Biochemist: This site on a MarR family transcription regulator mixes charged side chains with leucines and aromatic rings, so a binder has to cover greasy surface without stranding charges. What makes one design better than another here?

The target sequence is: MSEQESYYKKKQDPSLKLFVVLTKAQRSVADLVRDDIQRYGLNPTEFGVLELLYHEGEQPLQKIGEKILLASGSITYVVDKLEKKEYLERIPCPNDRRITFASITEKGREFLNDIFPDHWKQIERITGGLTDEEKVQAIELLKKLGKNTEGNQD

The starting minibinder is: SRAERRRELLRRLDEAAEAGDAEGFIEAFRELRELDPNGLTEDEARRLFENAREIARAGPSEEDYDEMMDLILDYVGAVFVLEQIAERMYEPEQ

Co-folded model of the target and the binder:
Amino acid sequence: MSEQESYYKKKQDPSLKLFVVLTKAQRSVADLVRDDIQRYGLNPTEFGVLELLYHEGEQPLQKIGEKILLASGSITYVVDKLEKKEYLERIPCPNDRRITFASITEKGREFLNDIFPDHWKQIERITGGLTDEEKVQAIELLKKLGKNTEGNQD
Amino acid sequence: SRAERRRELLRRLDEAAEAGDAEGFIEAFRELRELDPNGLTEDEARRLFENAREIARAGPSEEDYDEMMDLILDYVGAVFVLEQIAERMYEPEQ
């Protein structure tokens, strides 16, 4: 096989096309999801902290920072912003004065409950370039692709 | 190369922080975000937050500090937090 033919066959290989398309599609979708979150007055990190507390309950600031990848000073900044909006409150730990818990307030819970249906509708619009049948097929293919990469661990 | 440009931008962020230069940090950060919107590592995120602490010690305007923090938190959220949100909200069978 000539070098020219080998190069031409590699350009016809769908593996490179799949990688490019996957990368571009993920970026486009993620950008629109981030934009939707910002319309509610929060950046994705603030929304993530509030949503974490909503689903998992109150927990120490340090634990939240570890889950969201925030340094201690930055978790304080985010918690300050959300506390000023009255979406969460700080609760001191009685057994260790250096530990502070964050807990979502009723106002914060109501805020998330109010926006979740609209957020879900926006996800539907963002993915609306595919039919429901095509979405089911894409999910199956992407899960298969993702499982193969997990199996490629040394 | 893109990797060299990326390393240069990270270096500029460190230099801006050492100088207490919030405006220079914001400018370099926007360039980094444009170059590499999804490539932030955990160590780089910690580095960005430490840079923000250094700038805070220099006494930036409240507007510049808030802009800087909002940019960092938006980028970190886009890279690390969106997936966590999706898993909790959209995967009901845990």

Structural biologist: All structures and effects here come from computation, not experiment. The 94-residue binder meets the target mainly through its fourth helix. Each round makes replacements in the current lead, initially the starting design, and is judged against it.

Biochemist: Is it true that p.Tyr65Phe, p.Asp66Met and p.Asp70Glu together would leave binding unaffected?

Structural biologist: No, predicted binding drops sharply. In the starting binder's helix 4, Tyr65 rests against the target's Tyr77, Asp66 hydrogen-bonds to it, and Asp70 forms a salt bridge with the target's Lys81. The variant cannot be placed reliably, so its contacts are unknown and no single replacement can be blamed.

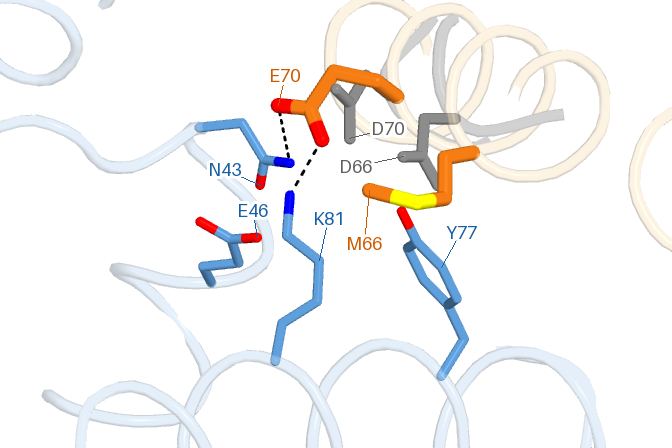
Replacements p.Asp70Glu and p.Asp66Met near the target's Glu46, Tyr77 and Lys81, with old side chains gray, new ones orange and target residues blue. These views use one predicted model apiece and draw its polar contacts as dashes; the description keeps to bonds found in a majority of the models.

Biochemist: Assume p.Phe80Glu were introduced. Is binding predicted to drop?

Structural biologist: Yes, steeply, and no trustworthy complex emerges. Phe80, on helix 4, lies against Leu69 in a target loop. A carboxylate is presumably a poor substitute for a ring covering that hydrocarbon.

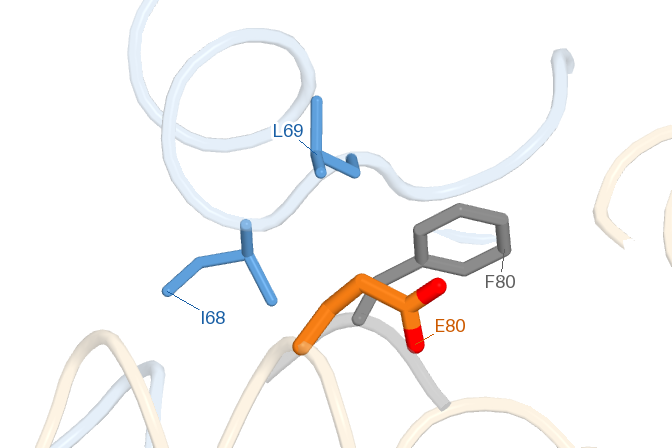
Replacement p.Phe80Glu beside the target's Ile68 and Leu69.

Biochemist: Tell me if p.Asp70Leu compromises binding.

Structural biologist: Yes, predicted binding weakens. Leucine ends the like-charge encounter with the target's Glu46, but gives up the bridge to Lys81 and only grazes the target's Asn43 and Tyr77. The bridge seems worth more than the repulsion costs.

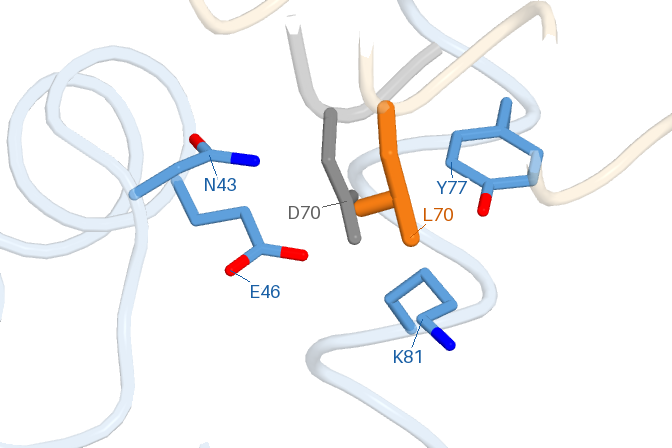
Replacement p.Asp70Leu among the target's Asn43, Glu46, Tyr77 and Lys81.

Biochemist: Would p.Asn38Tyr leave binding unaffected?

Structural biologist: No, predicted binding rises, and this becomes the current lead. Asn38, in a binder loop, hardly reaches the target's Arg27. Tyrosine lies against the target's Arg27 and Asp31 and hydrogen-bonds to the latter. Its length and polar tip probably suit this charged patch, even though the binder's Tyr90 loses some contact with the target's His119.

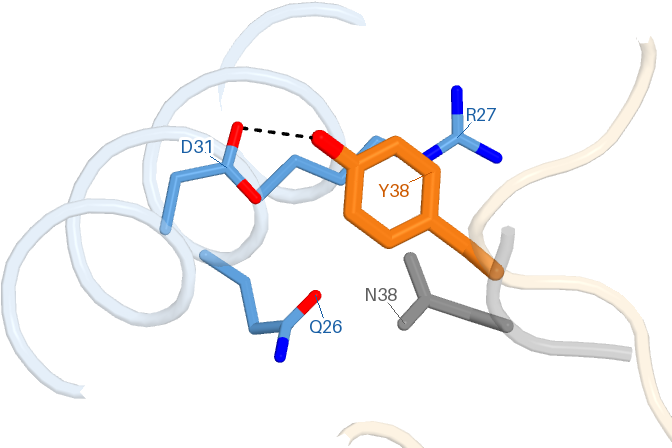
Replacement p.Asn38Tyr near the target's Arg27 and Asp31.

Biochemist: Assume p.Ala78Lys and p.Pro92Glu were introduced. Is binding predicted to drop?

Structural biologist: No, it's predicted to rise, and both join the current lead. On helix 4, Ala78 only brushes the target's Arg34 and Pro44, whereas lysine runs alongside Arg34 and pairs with the target's Asp31. In the binder's tail, Pro92 has no lasting partner, while glutamate hydrogen-bonds to the target's His55. Either could account for the gain.

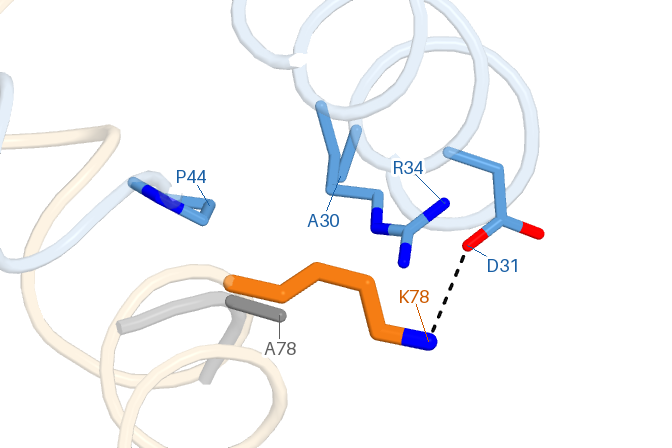
Replacement p.Ala78Lys among the target's Ala30, Asp31, Arg34 and Pro44.

Biochemist: Tell me if p.Ala56Ile compromises binding.

Structural biologist: Yes, severely, in the prediction. Neither side chain at this helix 3 position keeps contact with the target, so the interface offers no explanation. The bulkier, branched isoleucine may crowd the binder's own fold.

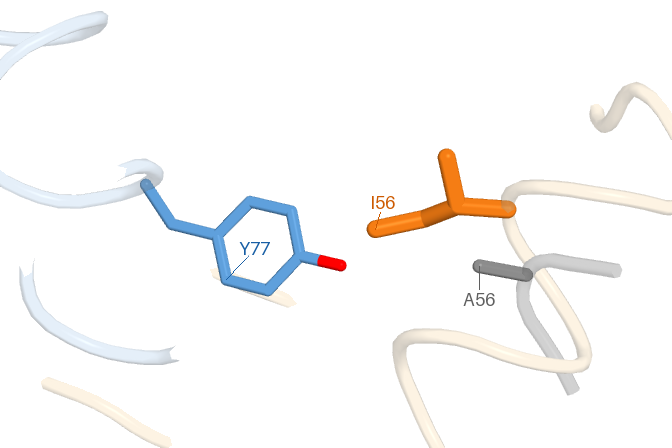
Replacement p.Ala56Ile with the target's Tyr77.

Biochemist: Is it true that p.Arg33Met with p.Tyr65Arg would leave binding unaffected?

Structural biologist: No, computed binding falls a long way. Methionine removes a helix 2 positive charge from beside the target's Arg34, but gains no partner. Arginine at 65 loses tyrosine's contact with the target's Tyr77. Any electrostatic relief appears outweighed, though the two effects cannot be separated.

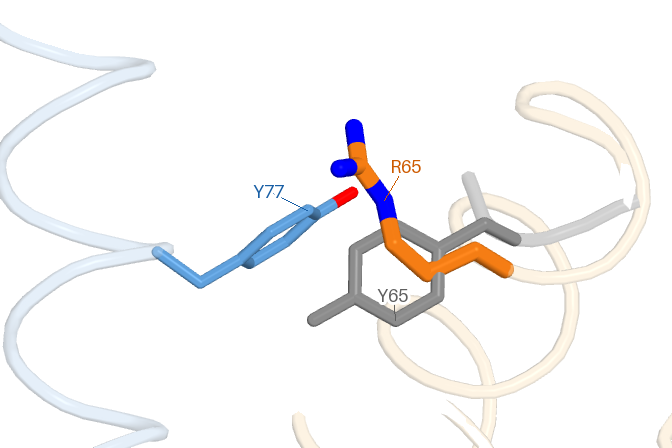
Replacement p.Tyr65Arg beside the target's Tyr77.

Biochemist: Suppose p.Phe49Gly, p.Lys78Leu and p.Glu92Trp go in. Is binding predicted to drop?

Structural biologist: Yes, heavily, and the binder shifts position. Phe49, on helix 3, covers the target's Leu70 and Ser74, which glycine merely skims. Leucine at 78 nestles against the target's Ala30, Arg34 and Pro44 but cannot pair with Asp31. Tryptophan at 92 loses the target's His55. Each loss could contribute.

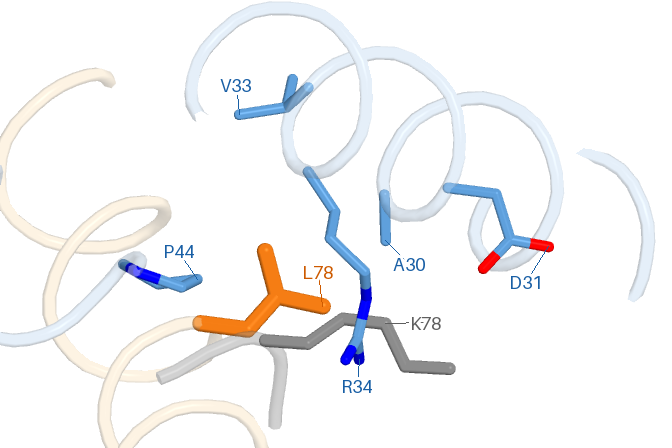
Replacement p.Lys78Leu among the target's Ala30, Asp31, Arg34 and Pro44.

Biochemist: Tell me if p.Tyr38Gly, p.Tyr65Arg and p.Leu73Asn compromise binding.

Structural biologist: Yes, binding is predicted to weaken. Glycine surrenders the hydrogen bond to the target's Asp31, while arginine at 65 this time does touch the target's Tyr77. Leu73, on helix 4, sits among the target's Thr45, Tyr77 and Val78. Asparagine holds Thr45 and hydrogen-bonds to the target's Ser74, but leaves Tyr77 and Val78. That may be a poor exchange, though it isn't isolated here.

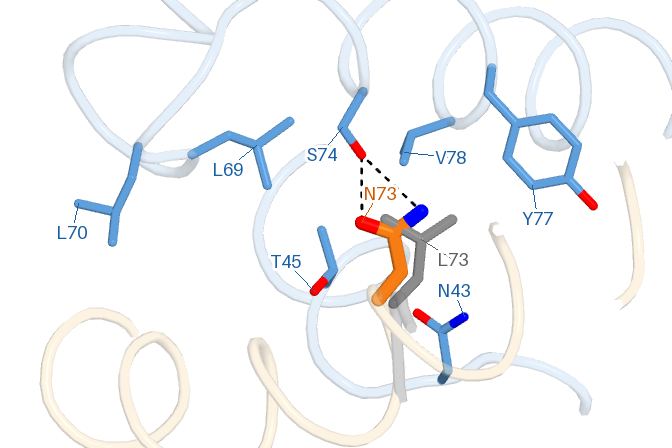
Replacement p.Leu73Asn among the target's Thr45, Ser74, Tyr77 and Val78.

Biochemist: Would p.Phe29Leu leave binding unaffected?

Structural biologist: No, modelled binding declines. Neither residue at this helix 2 position engages the target, and the binder's Tyr38 even gains a hydrogen bond to the backbone of the target's Arg27. Contacts don't explain the decline; altered packing within the binder might.

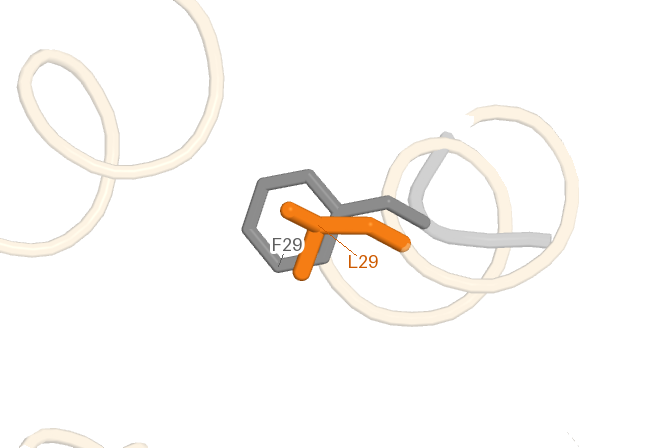
Replacement p.Phe29Leu, with no target residue close enough to draw.

Biochemist: Assume p.Phe29Leu came with p.Glu83Pro. Is binding predicted to drop?

Structural biologist: No, it's predicted to stay about level, and neither is kept. Both positions remain clear of the target, although the binder's Val81 gains contact with the target's Thr45. Compared with the previous round, proline seems to offset the leucine's cost, which is surprising because it usually disrupts a helix.

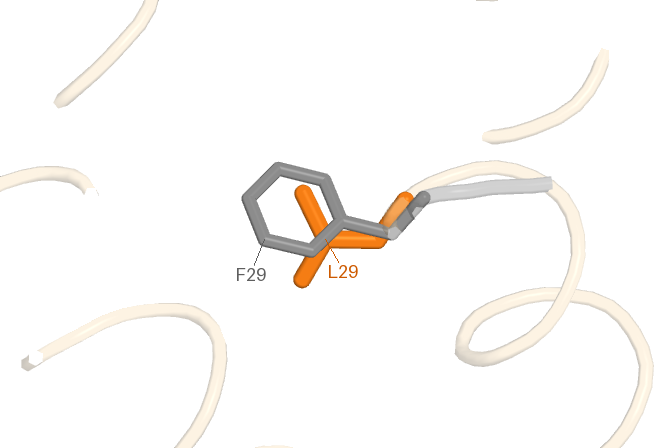
Replacement p.Phe29Leu, again with no target residue near enough to show.

Biochemist: Tell me if p.Asp74Ile compromises binding.

Structural biologist: Yes, the predicted loss is large. In the current lead, Asp74 on helix 4 forms a salt bridge with the target's Arg34. Isoleucine settles against the target's Asn43 instead, and the binder's Tyr38 and Lys78 lose contacts with the target's Asp31. The aspartate may hold this whole charged patch in register.

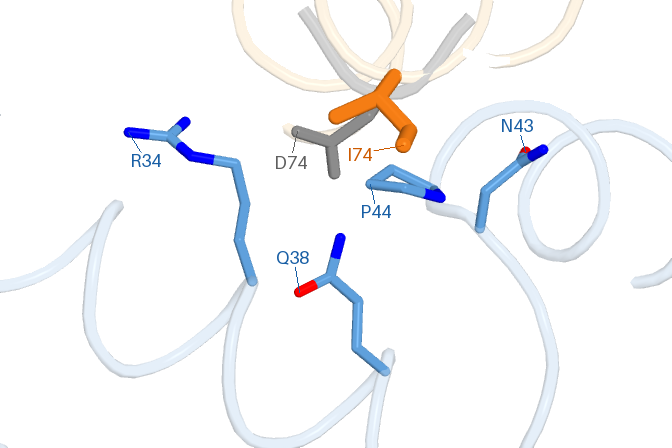
Replacement p.Asp74Ile near the target's Arg34, Asn43 and Pro44.

Biochemist: Is it true that p.Arg88Leu with p.Glu93Val would leave binding unaffected?

Structural biologist: No, predicted binding drops. Arg88, late in helix 4, lies across the target's Glu51, Leu52 and His55 and pairs with Glu51. Leucine keeps those neighbors but loses the salt bridge. In the tail, valine touches the target's Trp120 as glutamate does. The missing bridge is a plausible cause, though the binder's Gln84 also loses its bond to the backbone of the target's Lys67.

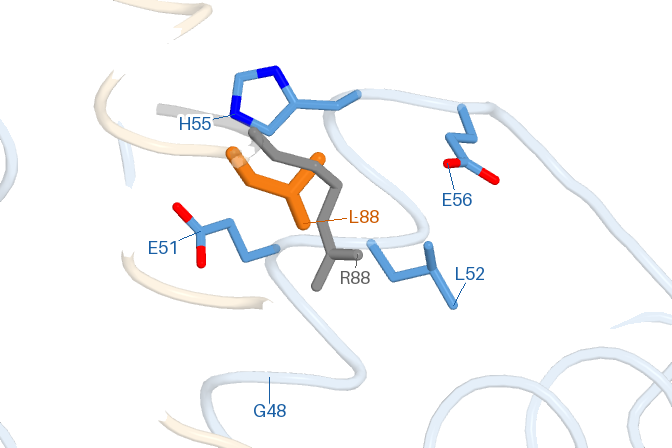
Replacement p.Arg88Leu beside the target's Glu51, Leu52 and His55.

Biochemist: Suppose p.Asp70Thr, p.Asp74His and p.Leu82Ser are combined. Is binding predicted to drop?

Structural biologist: Yes, drastically, leaving no dependable binding geometry. The binder loses the carboxylates that pair with the target's Lys81 and Arg34, and the helix 4 leucine that covers the target's Ala30, Val33 and Pro44. Their individual shares are unknown.

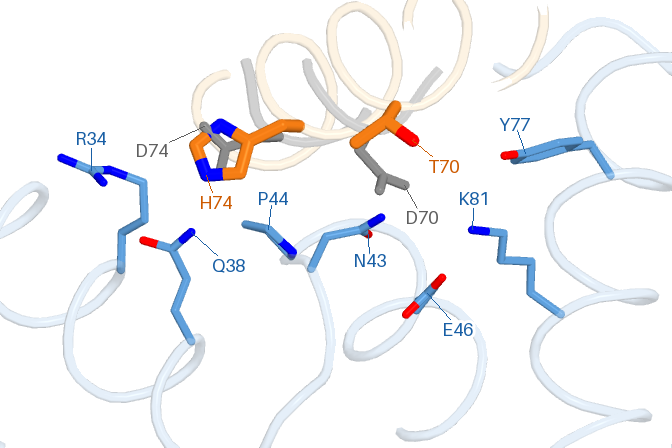
Replacements p.Asp74His and p.Asp70Thr near the target's Arg34, Glu46, Tyr77 and Lys81.

Biochemist: Tell me if p.Asp70Gln with p.Arg88Trp compromises binding.

Structural biologist: Yes, computed binding is weaker. Glutamine hydrogen-bonds to the target's Asn43, Glu46 and Tyr77, and tryptophan extends contact to the target's Gly48 and Ile68. Yet both original salt bridges disappear, even if the binder's Asp66 takes over the target's Lys81. Broader contact apparently doesn't repay that loss.

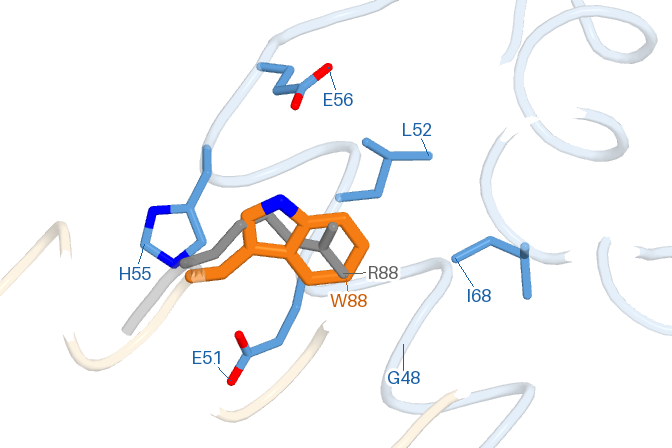
Replacement p.Arg88Trp among the target's Gly48, Glu51, Leu52, His55 and Ile68.

Biochemist: Would p.Leu73Arg with p.Val76Leu leave binding unaffected?

Structural biologist: No, predicted binding plunges, and the binder's placement becomes uncertain. Val76, also on helix 4, only skirts the target's Thr45, while Leu73 fits against Thr45, Tyr77 and Val78. A long, charged arginine probably suits that niche badly, though the larger residue at 76 could also interfere.

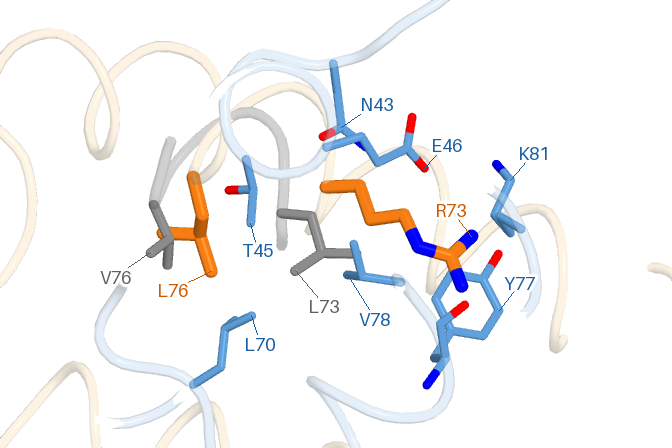
Replacements p.Leu73Arg and p.Val76Leu, laid onto the current lead's pose, near the target's Thr45, Tyr77 and Val78.

Biochemist: Assume p.Ala19Glu, p.Arg53Lys and p.Glu83Pro were introduced. Is binding predicted to drop?

Structural biologist: No, it's predicted to rise, and all three enter the current lead. Positions 19, on helix 1, and 83 stay off the target, and lysine at 53, on helix 3, loses arginine's faint touch with the target's Ser72. The binder's Met89 also leaves the target's His119, so contacts don't explain the gain. Proline's earlier showing hints that it contributes, but it isn't isolated here.

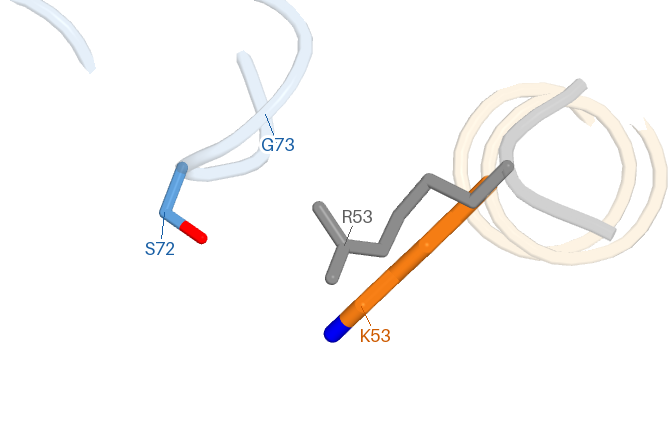
Replacement p.Arg53Lys near the target's Ser72 and Gly73.

Biochemist: Tell me if p.Tyr38Phe, p.Asp66Tyr and p.Leu73His compromise binding.

Structural biologist: Yes, predicted binding falls. Phenylalanine still covers the target's Arg27 and Asp31, adding Ala30, but lacks the hydroxyl for bonding to Asp31. Tyrosine at 66 trades a hydrogen bond to the target's Tyr77 for packing. Histidine keeps leucine's neighbors and adds a hydrogen bond to the target's Thr45. The binder's Tyr65 and Phe80 also lose their partners, so the cause may be spread out.

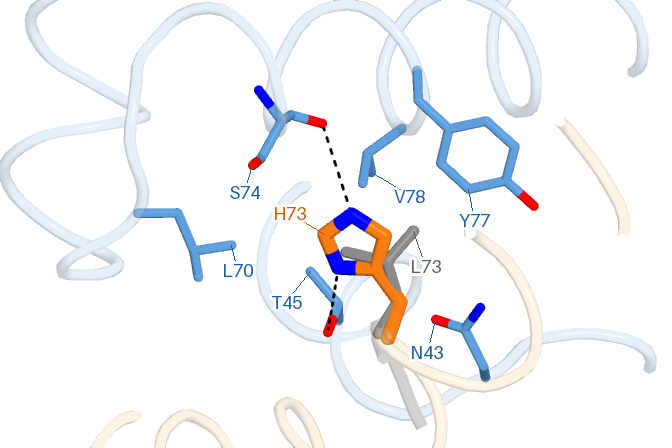
Replacement p.Leu73His among the target's Thr45, Tyr77 and Val78.

Biochemist: Which design comes out best overall?

Structural biologist: The one carrying p.Ala19Glu, p.Asn38Tyr, p.Arg53Lys, p.Ala78Lys, p.Glu83Pro and p.Pro92Glu. It is predicted to bind far better than the start, with a confidently modelled interface.

Its sequence is: SRAERRRELLRRLDEAAEEGDAEGFIEAFRELRELDPYGLTEDEARRLFENAKEIARAGPSEEDYDEMMDLILDYVGKVFVLPQIAERMYEEEQ

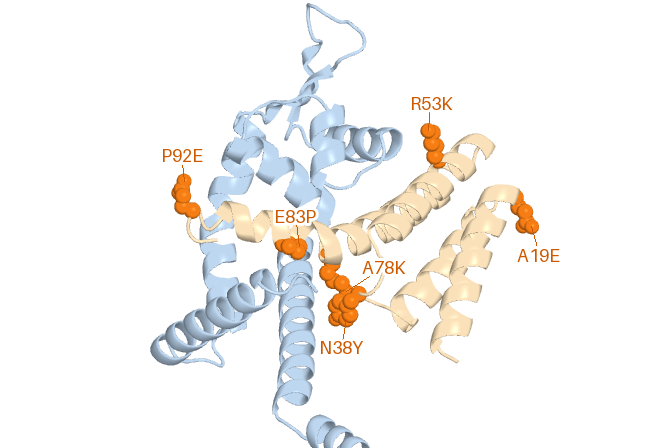
The whole final complex, with the target pale blue, the binder pale orange and side chains that differ from the start as orange spheres.

Biochemist: So what does this target want from a binder?

Structural biologist: The predictions favor a helix combining nonpolar contacts with well-placed charges. The binder's Phe80 covers the target's Leu69, Phe49 its Leu70, Leu73 its Tyr77 and Val78, and Leu82 its Val33 and Pro44, while Tyr65 and Asp66 attend to Tyr77. Around these, the binder's Asp70 pairs with the target's Lys81, Asp74 with Arg34, Lys78 with Asp31, and Arg88 with Glu51. A tyrosine at binder position 38 adds both surface contact and a hydrogen bond to Asp31.

Single replacements give the clearest support for Tyr38, Asp70, Asp74 and Phe80; the rest relies on combined changes and modelled contacts. The predictions argue against trading salt bridges for hydrophobic bulk, putting charge on the nonpolar contacts, or assuming that binder residues away from the interface, such as Phe29 and Ala56, are free to change.